# Substitutions in a minibinder against the UPF0122 protein CA_C1753

The binder covers a mostly helical surface of CA_C1753, a UPF0122 protein from Clostridiaceae, where hydrophobic side chains lie among polar and charged ones. All structures and binding effects described here are predicted by computation, and none has been measured.

Target sequence, which may represent one domain of the protein: MEERIYLSMLLSTYGSLLTEKQVNVMRLYYDDDLSMPEIAELNNTTRQAIHDLIKRCHKMLLNYENKLKLVEKYKRNEDIKKDIKDKLYILKDKIQDKDNVQLIDEIEKDINSFSI

Starting minibinder, 70 residues: SRQMELFEAWLERFQRRFQEARRRGEDTDAVVEAGFQELKRLIRENGIPPELAGLFKFKFFLAVQRLRAQ

This is the structural model for those sequences.
Amino acid sequence: MEERIYLSMLLSTYGSLLTEKQVNVMRLYYDDDLSMPEIAELNNTTRQAIHDLIKRCHKMLLNYENKLKLVEKYKRNEDIKKDIKDKLYILKDKIQDKDNVQLIDEIEKDINSFSI
Amino acid sequence: SRQMELFEAWLERFQRRFQEARRRGEDTDAVVEAGFQELKRLIRENGIPPELAGLFKFKFFLAVQRLRAQ
Repeated sequence: MEERIYLSMLLSTYGSLLTEKQVNVMRLYYDDDLSMPEIAELNNTTRQAIHDLIKRCHKMLLNYENKLKLVEKYKRNEDIKKDIKDKLYILKDKIQDKDNVQLIDEIEKDINSFSI
Repeated sequence: SRQMELFEAWLERFQRRFQEARRRGEDTDAVVEAGFQELKRLIRENGIPPELAGLFKFKFFLAVQRLRAQ
């Protein structure tokens, strides 16, 4: 179950490194929840061929993340952003100077605009 | 953005459901599965573009990991 969520996310992250057919089959399986026999029928092939393709793409996606670590980096960045926002919240509670409060708000806005 | 606000509101409700289920000793794996199906439906029904859909899936995955670590 969490493996399916993880693979759906990896497919979104690394799908451009797969062929169009590979992405299409993987989306049918992980995002659209079609069974391997259903996908095989749609692609005019065998269930075993679809199983082998999905298994291969599964390994490729895991290997891409193992080598490139984009998901890991996104997670680290989100943790850092949260830590910074927590510290800004504490600092803002201690400062009464209008110009510095406005600067803190601007920094928080910049952090919130940063996305993966 | 309106799509990001829609997602964040949904994610907050999902997190509350997970925490309540855990407090009651209910099946949290079922809550996560239902949440994932809801997320897929949210993406489809609101025409969420692929790049933003990827971000939503990432944030959902992180939320589940953090909830389970608590």

The binder's second helix, which includes F36 and K40, faces the target's first residues and its Y30 to D33 segment. The third helix, which includes K57, F58 and F61, spans target I5 to S12 and V71 to D79. Each mutant is made from the best design so far and compared with it. Substitutions always refer to the binder and come in groups, so their individual effects can only be inferred.

## 1. K57N+F60W

With K57N+F60W, the modelled interface deteriorates sharply. Binder K57 originally lies along target S8 and M9, hydrogen-bonds to S8 and S12, and forms a salt bridge with D31, while F60 rests against target I5. The mutant has no reliable placement, so its contacts are unknown. Short, neutral asparagine probably cannot reproduce lysine's reach and charge, although the bulkier tryptophan may also contribute.

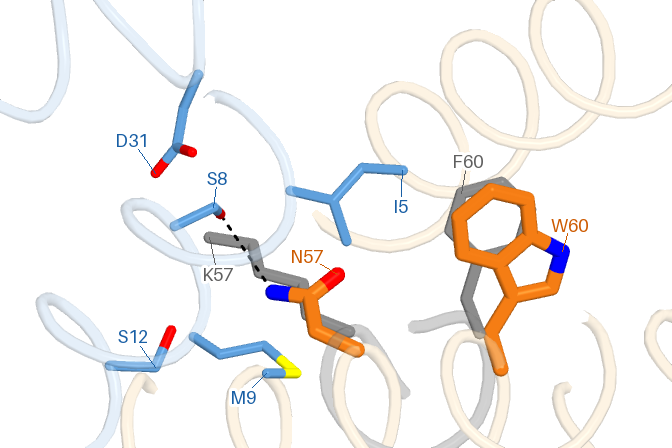
K57N+F60W near target I5, S8, M9, S12 and D31, with old side chains in gray, new ones in orange and target residues in blue. Dashes in these pictures mark polar contacts in a single prediction; a bond that most other predictions lack is treated as absent in the text.

## 2. L55F+K57M+R66P

L55F+K57M+R66P comes out far behind in the prediction. No dependable binding geometry emerges. In the third helix, L55 has no consistent target contact to lose, but methionine at 57 lacks the amino group that engages target S8, S12 and D31. Proline at 66 cannot replace arginine's salt bridge with target D79 and may also distort the helix.

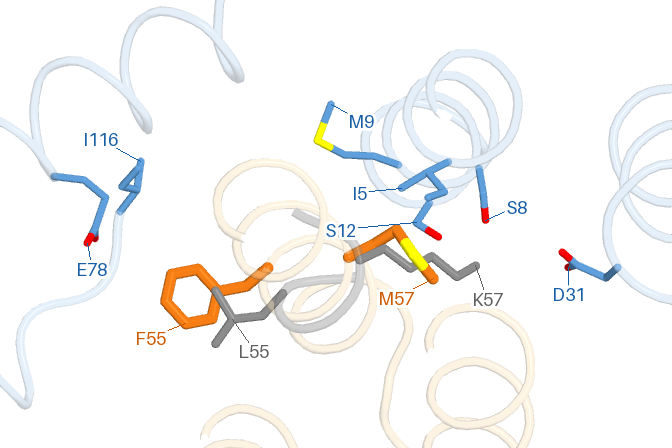
K57M and L55F, shown with target I5, S8, M9, S12, D31, E78 and I116.

## 3. F36H+K57Q

The F36H+K57Q mutant underperforms heavily in silico. Its position on the target is uncertain. Binder F36 normally covers target R4, I5 and S8, and histidine offers a smaller, more polar ring for that task. Glutamine at 57 can donate hydrogen bonds but has no charge to pair with target D31. Either change could account for the decline.

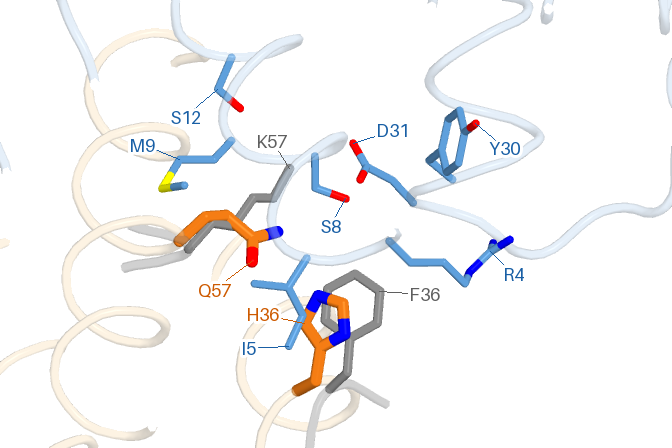
K57Q and F36H beside target R4, I5, S8, M9, S12 and D31.

## 4. V32H+F61V+R66K

Together, V32H+F61V+R66K are expected to hurt binding substantially. The prediction settles on no convincing arrangement. Before substitution, binder V32 touches target M1, F61 sits against I5, Y6 and M9, and R66 pairs with D79. Lysine preserves the charge at 66, whereas valine at 61 removes a broad ring from a hydrophobic patch, making it a plausible source of the loss.

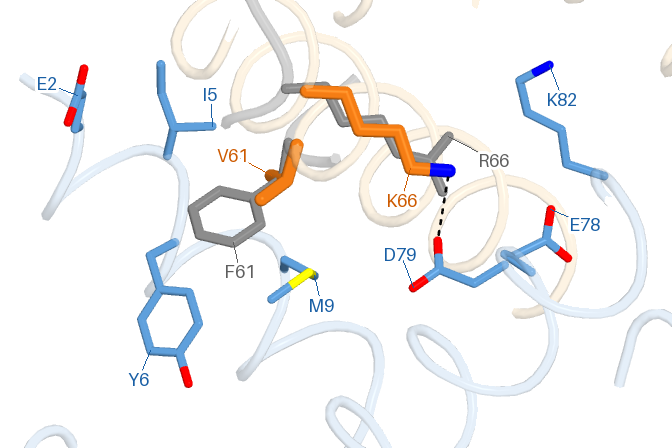
F61V and R66K with target I5, Y6, M9, E78, D79 and K82.

## 5. L55Q+F61K

L55Q+F61K falls far behind the best design so far in the prediction. The mutant cannot be placed with confidence. Because binder L55 makes no persistent contact, position 61 is the likelier cause. Lysine there would put a charge against target I5, Y6 and M9, which offer little compensation for the water it would have to shed.

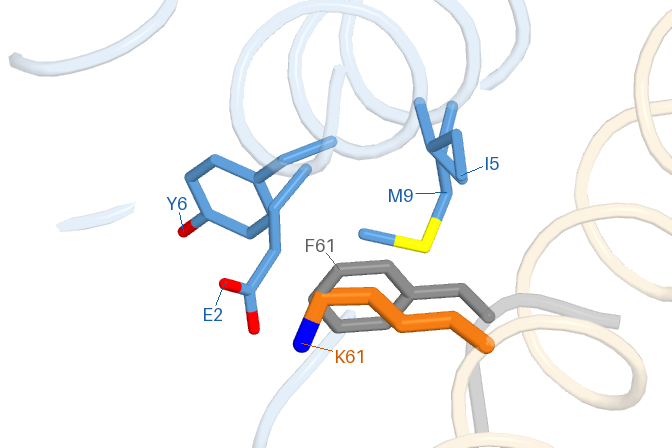
F61K next to target E2, I5, Y6 and M9.

## 6. F36M+K40E

The modelled interface deteriorates markedly under F36M+K40E. Its geometry is left unresolved. In the second helix, K40 originally contacts target D31, hydrogen-bonds to the Y30 backbone and forms a salt bridge with D33. Glutamate might relieve lysine's repulsion from nearby target R4, but it would face two aspartates. Methionine at 36 also gives up the flat ring against target R4, I5 and S8.

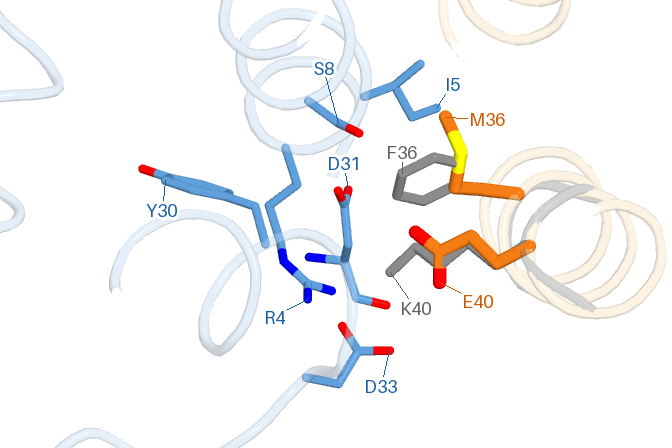
F36M+K40E laid onto the earlier design's pose, with target R4, I5, S8, Y30, D31 and D33.

## 7. K57V+L62V

In silico, K57V+L62V underperforms by a wide margin. Binder V57 retains contact with target M9 but loses the bonds to S8, S12 and D31. V62 only grazes target K75, whereas leucine rests against both K75 and E78, and binder F36 loses contact with S8. New contacts from binder Q65 to K75 and R66 to K82 apparently cannot make up for the two shortened side chains.

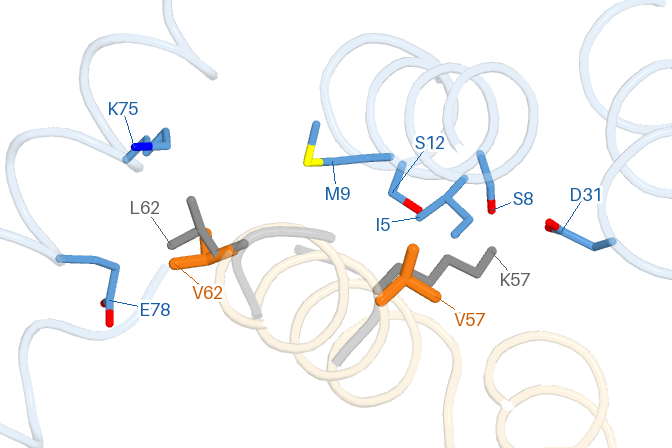
K57V+L62V among target S8, M9, S12, D31, K75 and E78.

## 8. D29I+R68Y

D29I+R68Y is expected to hurt considerably. Binder D29 originally touches target M1, and R68 lies against E2 and forms a salt bridge with it. Neither replacement keeps a stable contact, although binder F36 now reaches M1. The lost charge pair is a reasonable explanation, suggesting that the edge of the interface also matters.

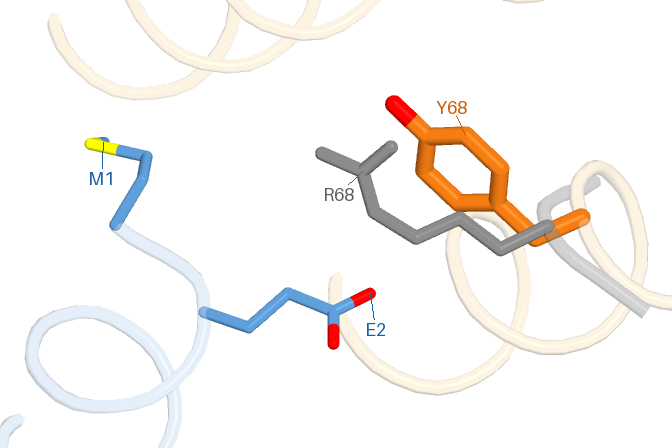
R68Y beside target M1 and E2.

## 9. D29E+K40A+K57Y

The prediction puts D29E+K40A+K57Y far behind. The binder adopts a different pose, in which E29 and A40 have no lasting target contacts and Y57 merely brushes target Y74. Removing both lysines eliminates their salt bridges to target D31 and D33, which may help set the original orientation.

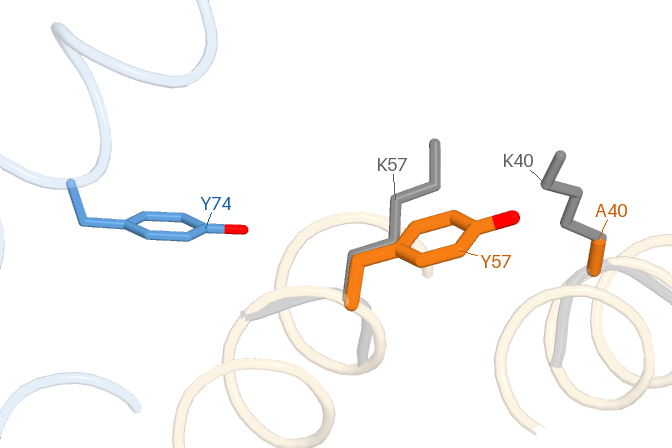
K57Y and K40A with target Y74, the old binder laid onto the new pose.

## 10. V32M+F61E

V32M+F61E makes the modelled interface deteriorate severely. Binder M32 trades contact with target M1 for a faint one with I5, and E61 meets M1 instead of I5, Y6 and M9. Binder F36, L62 and V64 lose contact with target S8, K75 and E2, respectively, though K57 gains a hydrogen bond to the S8 backbone. The hydrophobic patch seems no more receptive to a negative charge than to a positive one.

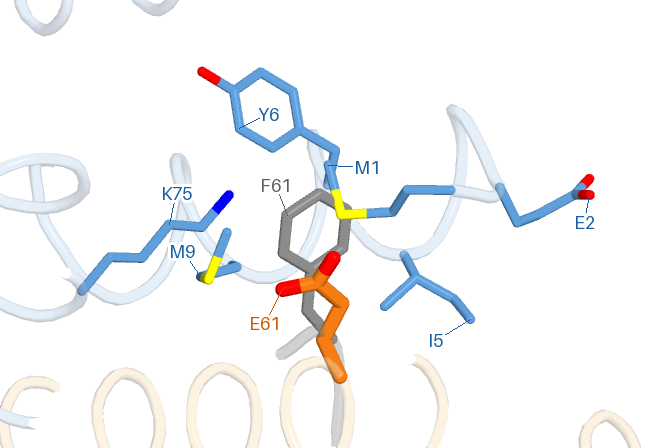
F61E with target M1, E2, I5, Y6, M9 and K75.

## 11. F61Q+V64A

F61Q+V64A strongly underperforms in silico. Binder Q61 keeps target I5 but leaves Y6 and M9. Alanine at 64 no longer reaches target E2, and binder R68 also stops resting against that residue. Glutamine is uncharged, so the patch facing position 61 may need a broad nonpolar surface as well as neutrality.

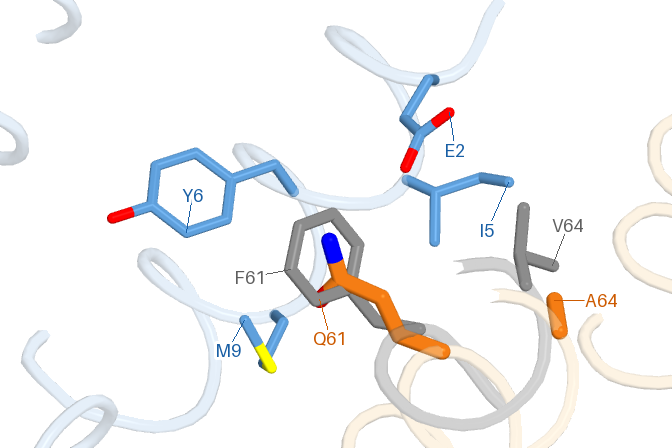
F61Q+V64A facing target E2, I5, Y6 and M9.

## 12. F36L+L62F+R68Y

For F36L+L62F+R68Y, the predicted result is far behind the best design so far. No trustworthy complex is obtained. Leucine at 36 removes the ring against target R4, I5 and S8, phenylalanine at 62 adds bulk beside K75 and E78, and tyrosine at 68 lacks the charge to pair with E2. These effects cannot be separated.

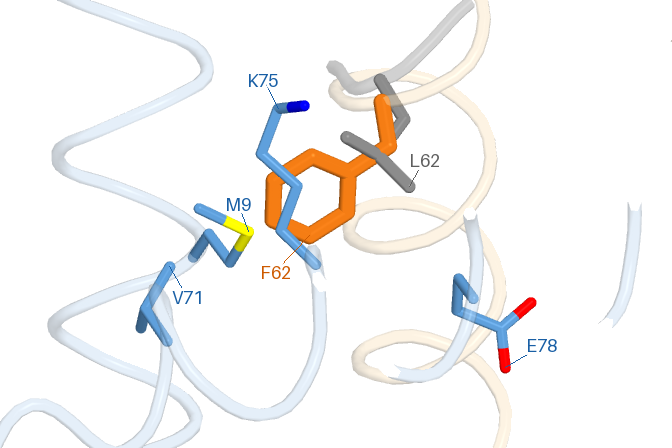
L62F near target M9, V71, K75 and E78.

## 13. F58N+K59H

F58N+K59H is expected to hurt the interaction greatly. Binder F58 spans two target helices, touching M9 on one and V71, Y74, K75 and E78 on the other. Asparagine retains only M9 and Y74. H59 replaces lysine's salt bridge to E78 with a hydrogen bond to Y74 and contact with both residues, and binder L55 also reaches Y74. These gains probably fail to offset the missing ring.

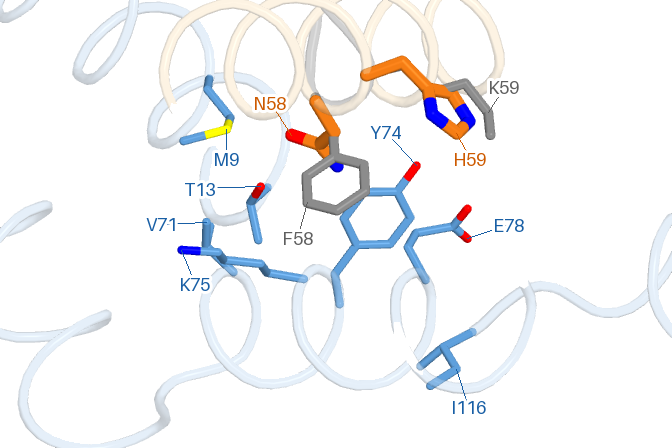
F58N+K59H with target M9, V71, Y74, K75 and E78.

## 14. Q37D+F58V+Q65F

With Q37D+F58V+Q65F, the modelled interface again deteriorates steeply. Valine at 58, although hydrophobic, also reaches only target M9 and Y74. Binder D37 gains a salt bridge to target R4 but sits near the like charge of D33, which glutamine only skims. F65 touches target K75 without the former hydrogen bond. Binder L62 gains contact with Y74, but K40 loses its bond to the Y30 backbone, and V64 and R68 no longer lie against E2.

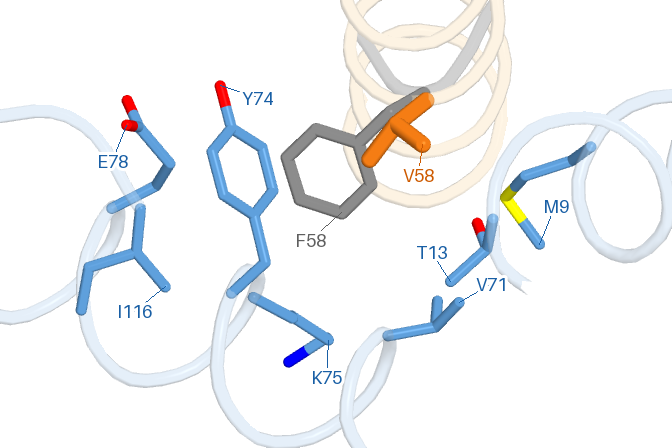
F58V beside target M9, V71, Y74, K75 and E78.

## 15. F36W+F61W

F36W+F61W comes out far ahead in the prediction. Binder W61 preserves the contacts with target I5, Y6 and M9 and extends to V71. W36 keeps I5 and S8 while exchanging R4 for M1, and binder K40 loses its hydrogen bond to the Y30 backbone. The larger rings plausibly cover the hydrophobic surface more fully, though neither can be credited alone. This mutant replaces the starting sequence as the best design so far.

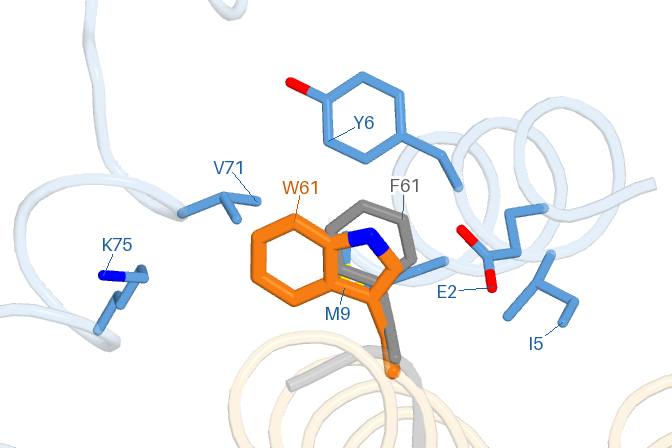
F61W against target E2, I5, Y6, M9, V71 and K75.

## 16. L55A+F58T+R66K

L55A+F58T+R66K underperforms the double-tryptophan design in silico. In that design binder L55 touches target I116, a contact alanine lacks. T58 holds only M9 and Y74, and K66 does not sustain arginine's salt bridge with D79 despite having the same charge. Binder K59 gains contact with Y74, while L62 loses E78. Reduced reach at all three positions is a plausible explanation.

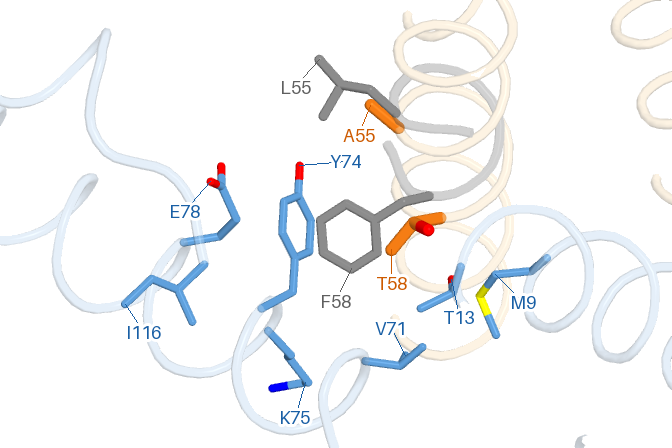
F58T and L55A with target M9, V71, Y74, K75, E78 and I116.

## 17. E33A+P50E+K59Y

With E33A+P50E+K59Y, the modelled interface improves. Binder E50 touches and hydrogen-bonds to target S12, where proline has no regular contact. Y59 rests against target E78 and hydrogen-bonds to it in place of the salt bridge. Binder A33 retains little of glutamate's contact with M1, but Q37 gains a hydrogen bond to target D33 and R66 reaches K82. The added contacts around the rim may explain the gain, and all three substitutions are carried forward.

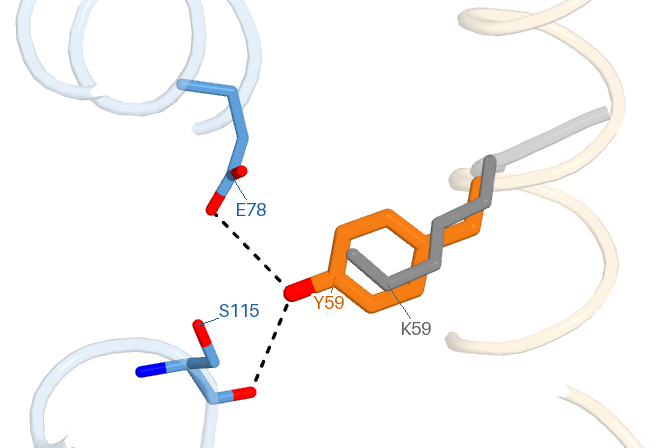
K59Y next to target E78 and S115.

## 18. A33G+F58L+R68M

Relative to the new best design so far, A33G+F58L+R68M is expected to hurt badly. Glycine at 33 leaves the marginal M1 contact unchanged but may destabilize the second helix. Binder L58 reaches only target M9 and Y74, and M68 scarcely meets E2, with no salt bridge. Binder W61 also loses a contact with K75, and R66 loses both K82 and a hydrogen bond to the E78 backbone. Even leucine seems unable to stand in for the ring at 58.

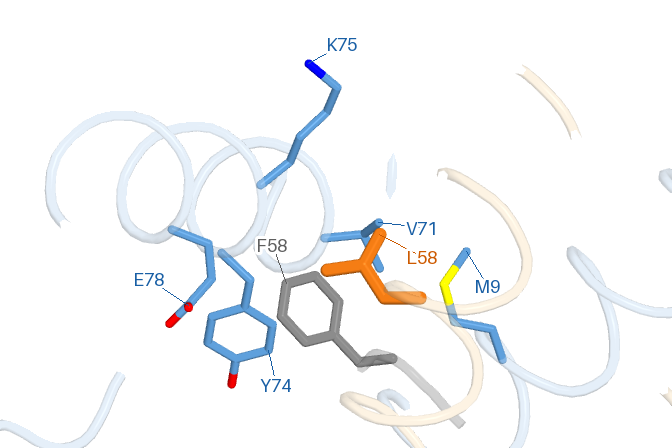
F58L among target M9, V71, Y74, K75 and E78.

## 19. K57Y+F58I

K57Y+F58I lands far behind in the prediction. The binder's placement becomes unreliable. Tyrosine at 57 removes the amino group bonded to target S8, S12 and D31, while isoleucine at 58 removes the ring linking M9 to the helix bearing Y74. The earlier gains apparently cannot compensate for changing both.

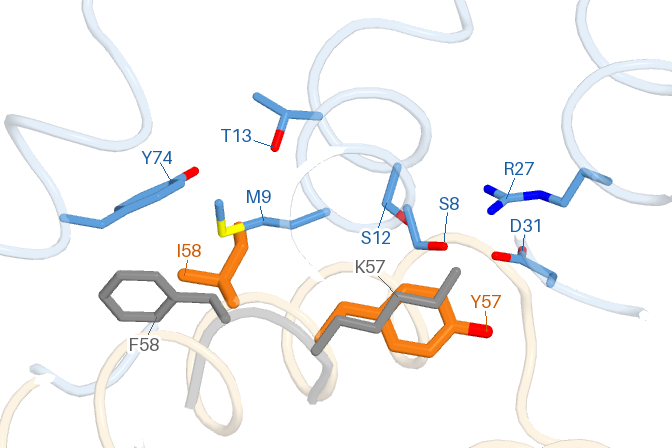
K57Y+F58I with target S8, M9, S12, D31 and Y74.

## The best design and what the target favors

The best design overall is mutant 17, which carries E33A+F36W+P50E+K59Y+F61W. It far outperforms the starting design in silico, and its interface is predicted with confidence.

Final sequence: SRQMELFEAWLERFQRRFQEARRRGEDTDAVVAAGWQELKRLIRENGIPEELAGLFKFYFWLAVQRLRAQ

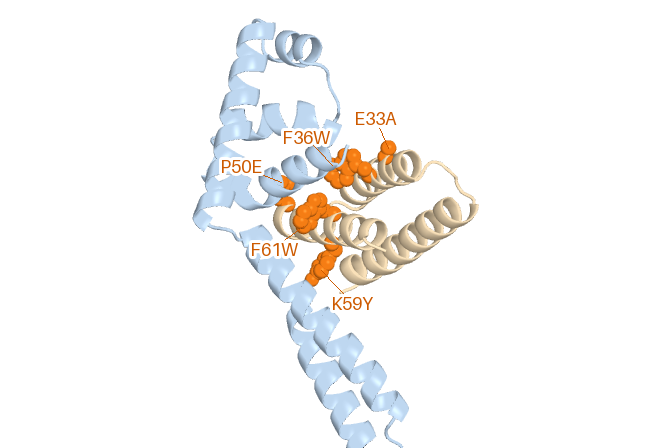
The final complex, with the target in pale blue, the binder in pale orange and side chains that differ from the start as orange spheres.

The predictions favor three aromatic side chains at the center of the binder's interface. W36 covers target M1, I5 and S8, W61 covers I5, Y6, M9 and K75, and F58 bridges M9 and the helix running through V71 to E78. Every mutant with a smaller or non-aromatic residue at one of these positions falls behind, though always alongside other substitutions.

Around this core, the predictions favor long, positively charged side chains facing the target's acidic residues: K57 at D31, K40 at D33, R66 at D79 and R68 at E2. The case is strongest for K57, which also bonds to S8 and S12 and is replaced in no improved mutant. Binder F60, L62 and V64 supply supporting nonpolar contacts. At the rim, hydrogen-bonding residues such as E50 at target S12 and Y59 at E78 are favored as part of a group, so a salt bridge at 59 appears dispensable.

The changes to avoid, on this computed evidence, are shrinking the aromatic core, placing polar or charged groups at position 61, and removing or reversing the positive charges that face target E2, D31, D33 and D79.